The starting design is a 70-residue minibinder that lays a face of its beta sheet against a DNA-binding MarR family transcriptional regulator from Hyphomicrobiales. All structures and binding effects here are computed estimates, and confirming them would take experiments.

Target sequence: MIEKAAESEAAKEDWPLLERPGFLARRLHQIHVSLFAERCAEFRITPLQYSLLSALSELGEADQTRLARAVAIDRTTTTGALKRLEVRGLLRRVTSDRDRRSQACRMTPAGAALLAAMEAAARSAHEATVEPLNPEEQATLIGLMKRAVAAHEDRLVSGMPST

Starting binder sequence: MDVKITINEIKTKNGDIVAVAVEAKSKDEEVAKKAAEDITKILEKNGYELKFFKKYKSENPAFVVGFKKK

In silico complex, binder last:
């Protein structure tokens, strides 16, 4: 009887917080943000702002909706980050007769220079995030995360929290 | 032949330069390119690392050169 009660208590511990994928993902992200802040401090660019400039570099020109989707962040947070980048002169709004409803963004020469100047530091922050793993483990982790994310692509678009 | 040079310095909170963007624009592509090349030589001798040298799409030929402060 006591053994069965002990087995019941052990069963409750079969799903500890530290083994849950959602918790581990949040912890790893927090570690990455800390490393990025440390290694990219002189540039005064957050991981979100870096992602937005990177997305603009790839797309050339994009409106806020397309950028929010590209960086997987809600529209309100993206708008605020774009405004801060614009105030620093790192991107500008582009008006077109063909697309009057939503102004597009384009990276300025200053934005391009900053993005290029911080590339090594930003890359170092990403490398440091997974550095405790060997190269084969790093490749496996990245591959598995990419596969899991790809399987839930529709949820990223429709279920993104507003923050 | 006329050339317009625009220089943007990107600074830390304390005013230290971390990056520079240079735009050289002219109706004559060779004039714009030569100006960008000359400025690149000057900045490389003055503690800047060339990161990119790129022709921009524009109504006038433009070259943009990006530098990191060493």
């Amino acid at each position: 009887m006591i053994e069965k009660a002990a087995e019941s208590e052990a069963a409750k511990e079969d799903w500890p917080l530290l083994e849950r994928p959602g918790f581990l993902a949040r912890r790893l992200h927090q570690i990455h943000v800390s490393l990025f802040a440390e290694r990219c401090a002189e540039f005064r660019i957050t991981p979100l702002q870096y992602s937005l400039l990177s997305a603009l570099s790839e797309l050339g020109e994009a409106d806020q909706t397309r950028l929010a989707r590209a960086v997987a962040i809600d529209r309100t947070t993206t708008t605020g980050a774009l405004k801060r980048l614009e105030v620093r002169g790192l991107l500008r709004r582009v008006t077109s007769d063909r697309d009057r409803r939503s102004q597009a963004c384009r990276m300025t020469p200053a934005g391009a220079a900053l993005l290029a100047a911080m590339e090594a530091a930003a890359r170092s922050a990403h490398e440091a995030t997974v550095e405790p793993l060997n190269p084969e483990e790093q490749a496996t982790l990245i591959g598995l995360m990419k596969r899991a994310v790809a399987a839930h692509e529709d949820r990223l678009v429709s279920g993104m929290p507003s923050t | 032949m006329d050339v317009k040079i625009t220089i943007n310095e990107i600074k830390t909170k304390n005013g230290d330069i971390v990056a520079v963007a240079v735009e050289a624009k002219s109706k004559d592509e060779e004039v714009a390119k030569k100006a960008a090349e000359d400025i690149t030589k000057i900045l490389e001798k003055n503690g800047y690392e060339l990161k990119f040298f790129k022709k921009y799409k524009s109504e006038n030929p433009a070259f943009v050169v990006g530098f990191k402060k060493k």

Much of the site is an alanine-rich target helix running from P109 to A117. Binder I10 rests on its A110 and L114, A19 on A113, and A21 and V64 on P109. Binder F52 covers target A112, A113 and A116, while K51 meets A116 and K68 meets A117. Alongside, binder V18 lies against target E42 and F43, T12 touches E42, and the K11 backbone hydrogen-bonds to target R44.

The first design, T12N, comes out ahead in the prediction. On the binder's first strand, asparagine sits against target E42 just as threonine does. An unbranched polar side chain may suit this charged edge, but the contacts do not explain the gain. This design becomes the reference, the best so far and the basis for further substitutions.

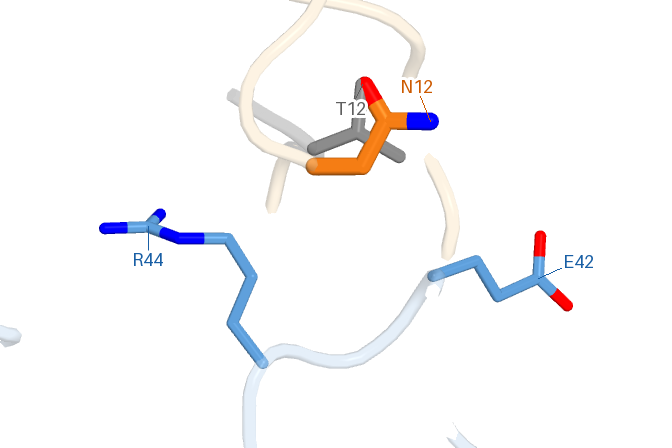
T12N beside target E42 and R44, with the old side chain gray, the new one orange and target residues blue. Here and below, any dashes link polar atoms that lie close in one sampled model; the text follows the consensus of the predictions, so the two can differ.

For K51L/V65Q, the predicted effect is positive. On the third strand, leucine keeps the lysine's contact with target A116 and extends to A117, which binder K68 now only grazes. Binder K13 settles against target R44, and A19 rests on L114 as well as A113. Position 65 has no steady target contact before or after. Leucine against alanine methyl groups is a plausible source of the gain, though the substitutions are not tested separately. Both join the reference.

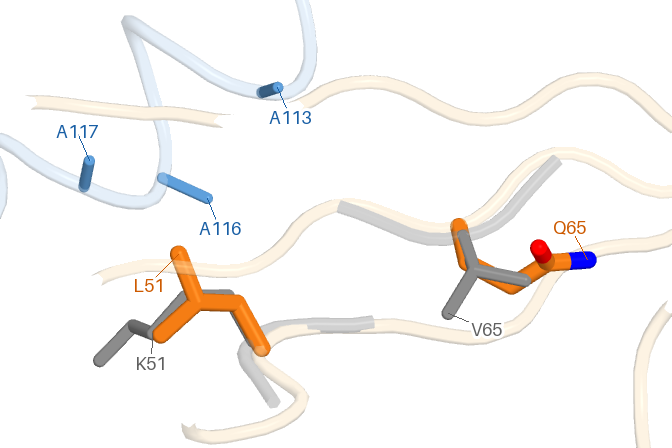
K51L/V65Q, with target A113, A116 and A117.

K68R leaves the prediction about level. Like lysine, arginine on the fourth strand only brushes target A117, so exchanging one long cation for another probably changes little. The reference keeps K68.

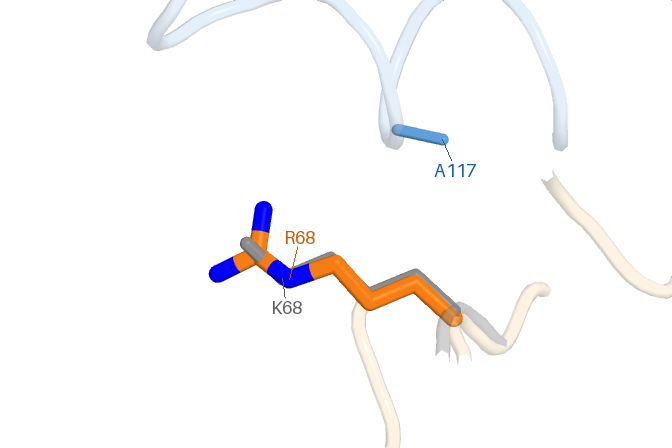
K68R near target A117.

L51R comes out far behind in the prediction. The leucine's packing on target A116 and A117 gives way to a model with no reliable binding mode. Charge alone is an incomplete explanation, since the starting design has lysine here. The bulkier guanidinium group may be harder to accommodate on these alanines.

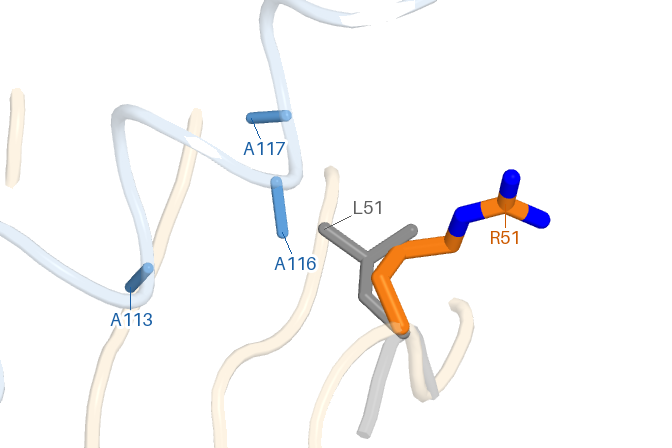
L51R laid onto the earlier design's pose, with target A113, A116 and A117.

The predicted effect of F52M is negative. The third-strand phenylalanine spans target A112, A113 and A116, whereas methionine retains only A116. Binder E23 picks up target P109, but A19 loses L114. A flexible chain seems to cover this shallow patch less well than a flat ring.

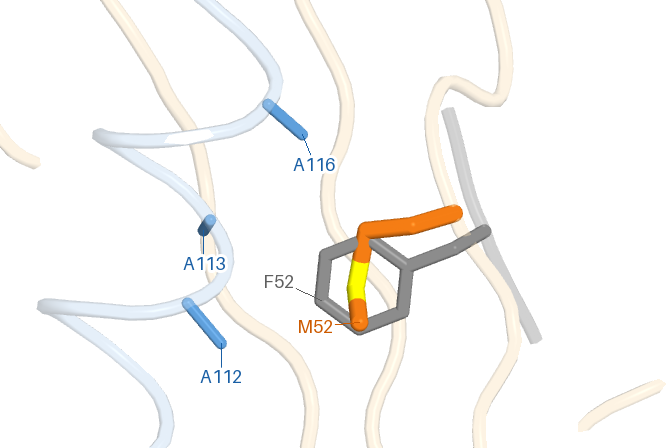
F52M over target A112, A113 and A116.

With F52R, the design falls far behind in the prediction. The complex has no dependable placement, so new contacts cannot be read. Arginine likely fails to replace the ring because the target alanines offer nothing to offset its charge.

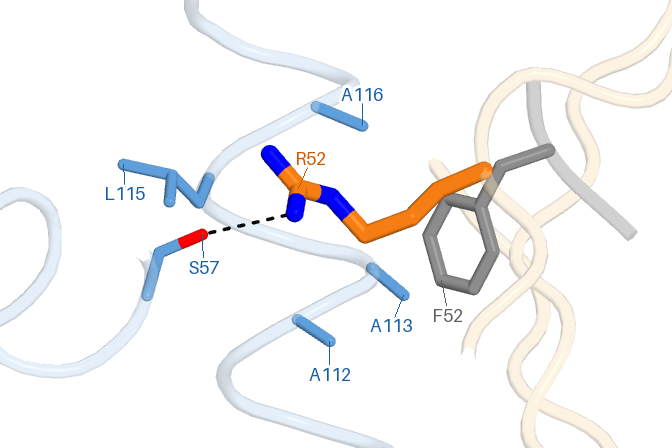
F52R among target S57, A112, A113, L115 and A116.

F52S has a strongly negative predicted effect. Here too the model cannot settle on a pose. Serine is small and polar, and would presumably leave bare the alanine patch that phenylalanine covers.

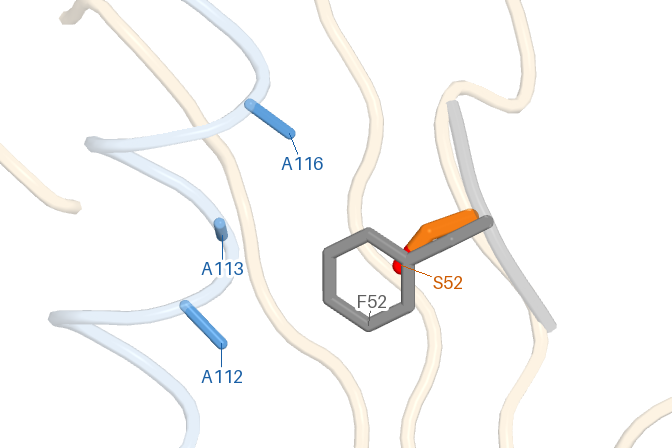
F52S laid onto the earlier design's pose, with target A112, A113 and A116.

I10Q ends up far behind in the prediction. Isoleucine on the first strand sits on target A110 and L114, but the variant docks differently, with glutamine against A113, L114 and A117. A polar amide probably cannot hold the original hydrophobic seat, and the reference keeps I10.

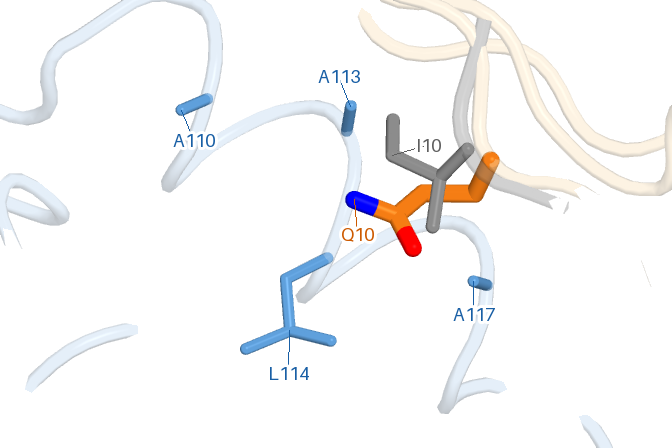
I10Q with the old binder laid onto the new pose, showing target A110, A113, L114 and A117.

For K13Y/K68F, the predicted effect is strongly negative. Aromatic rings replace the loop lysine lying on target R44 and the lysine skimming A117, and no trustworthy pose emerges. These peripheral positions may favor flexible, water-compatible side chains, but either substitution could be responsible.

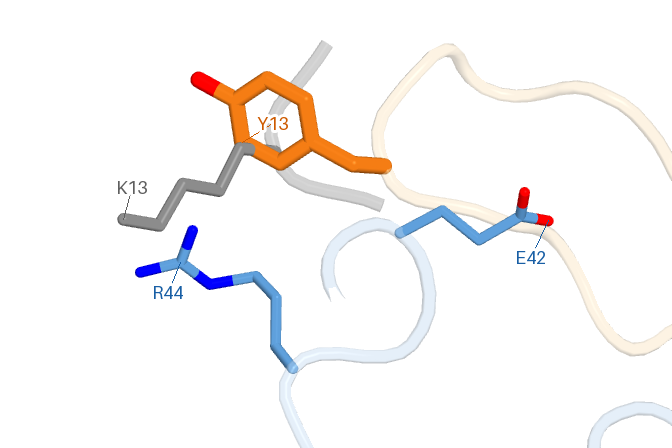
The K13Y substitution beside target E42 and R44.

Y56W comes out ahead in the prediction. The tyrosine in this binder loop hardly reaches target A112, while tryptophan lies against T108, P109 and A112. Its larger ring system plausibly covers the start of the helix, where proline offers a good surface for aromatic packing. The gain comes even though binder K57 now approaches the similarly charged target R106. W56 enters the reference.

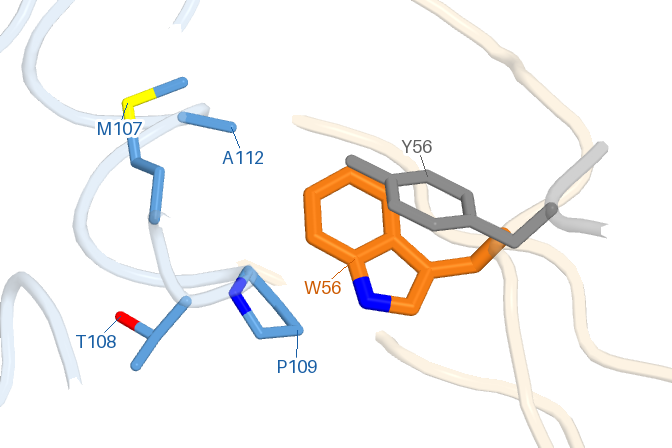
Y56W with target M107, T108, P109 and A112.

The predicted effect of V64I/G66A is negative. On the fourth strand, isoleucine keeps the valine's contact with target P109, and alanine presses on A113, which glycine scarcely touches. Meanwhile binder A19 loses target L114. The added bulk may prop the sheet away from the helix, although the two substitutions cannot be told apart. V64 and G66 stay.

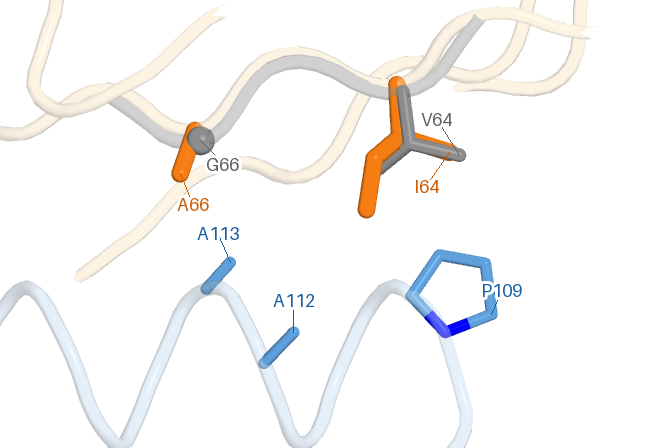
V64I/G66A facing target P109, A112 and A113.

I10L is roughly neutral in the prediction. Leucine occupies the isoleucine's place on target A110 and L114, and binder K57 is no longer close to target R106. Taken with I10Q, this suggests that hydrophobic character matters more here than exact branching. The reference is unchanged.

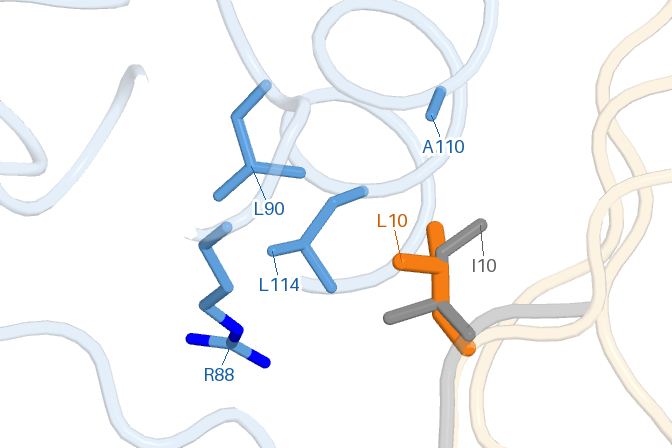
I10L among target R88, L90, A110 and L114.

F52K/K68E lands far behind in the prediction. It removes the ring from target A112, A113 and A116 and reverses the charge near A117, leaving no credible bound arrangement. The earlier single substitutions at binder position 52 make lysine a likely culprit, but a contribution from E68 remains possible.

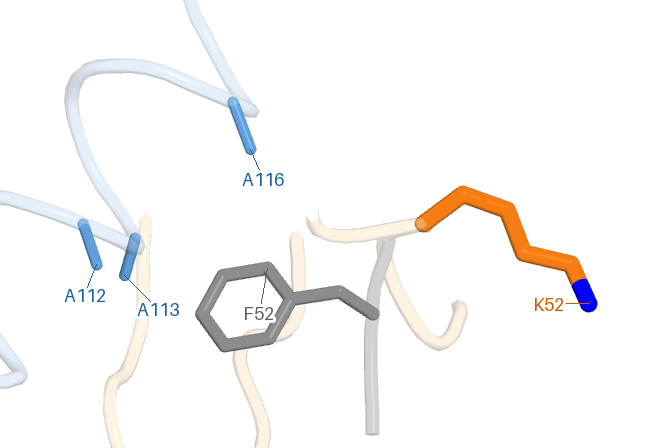
The F52K substitution over target A112, A113 and A116.

V18A/F52Y carries a large negative predicted effect. On the second strand, alanine keeps target F43 but loses the valine's contact with E42. Tyrosine retains target A112 and A116 but loses A113. Binder K57 also moves away from target R106, without rescuing the design. A shortened side chain and an added hydroxyl could each loosen the packing, and their shares are unknown.

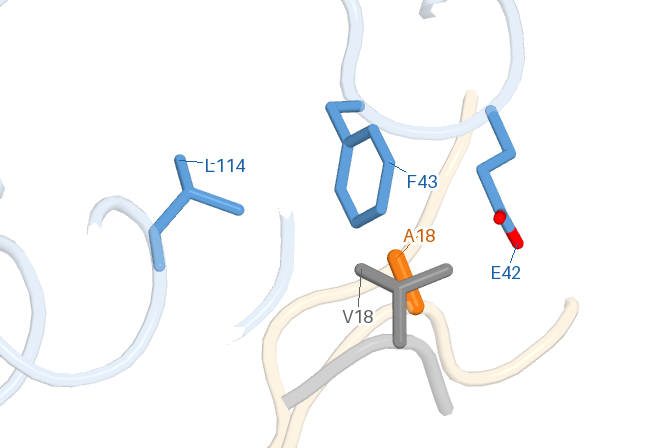
The V18A substitution with target E42, F43 and L114.

F52L comes out behind in the prediction. Leucine holds target A112 but gives up A113 and A116, and binder A19 also slips off A113. As with methionine, hydrophobicity without the broad ring appears insufficient, so F52 remains.

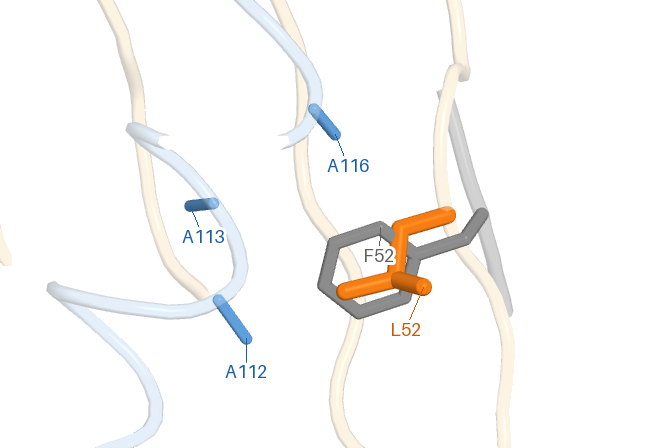
F52L over target A112, A113 and A116.

With I10L/A19D, the predicted effect is strongly negative. The model finds no convincing way to dock the binder. Because I10L alone is neutral, the evidence points to A19D. The second-strand alanine fits against target A113 and L114, where aspartate would probably bury a charge with no partner.

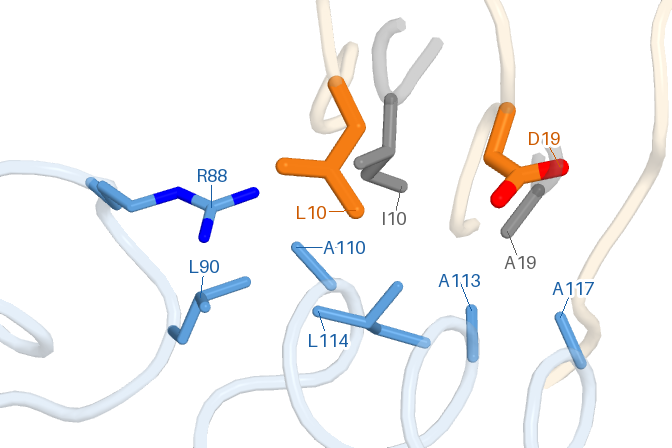
I10L/A19D among target R88, L90, A110, A113, L114 and A117.

K13R makes no clear difference to the prediction. Arginine keeps the lysine's packing on target R44 while bringing their positive charges close together. Any packing benefit may be offset by repulsion, and the reference retains K13.

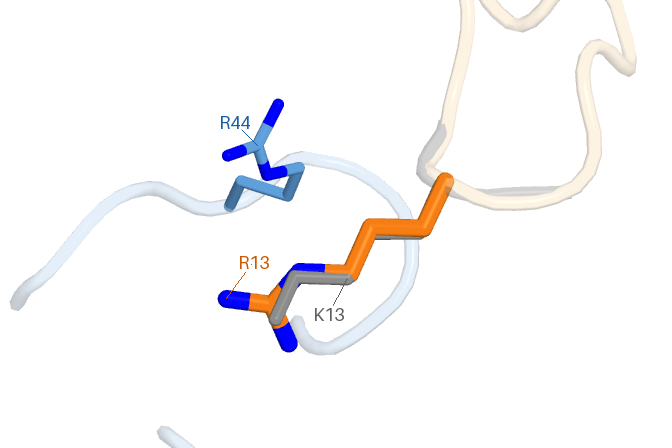
K13R beside target R44.

The best design overall is T12N/K51L/Y56W/V65Q. It comes out far ahead of the starting design in the prediction, and its interface is modelled with confidence.

Final binder sequence: MDVKITINEIKNKNGDIVAVAVEAKSKDEEVAKKAAEDITKILEKNGYELLFFKKWKSENPAFVQGFKKK

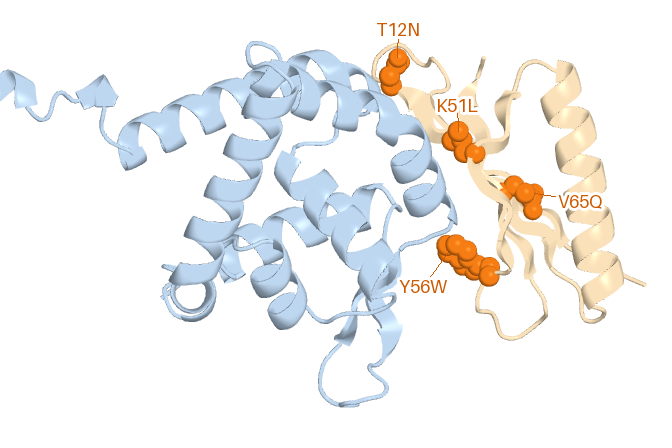
The whole final complex, with the target pale blue, the binder pale orange and side chains that differ from the start shown as orange spheres.

For this target, the predictions favor a close-fitting, nonpolar sheet face over the helix from P109 to A117. Binder position 52 does best with phenylalanine across target A112, A113 and A116. Position 56 favors tryptophan over target T108, P109 and A112, and position 10 accepts isoleucine or leucine on A110 and L114. The best design also has leucine at 51 against target A116 and A117, and valine at 18 against E42 and F43. Where the sheet lies closest to the helix, it keeps compact residues at binder A19, A21, V64 and G66. At the rim, asparagine is preferred to threonine at position 12, while lysine and arginine fare alike at 13 and 68.

The predictions disfavor arginine at binder position 51, glutamine at 10, aspartate at 19, and aliphatic, small polar or charged replacements for F52. They also argue against enlarging 64 and 66 together, placing aromatics at both 13 and 68, or combining a smaller residue at 18 with tyrosine at 52.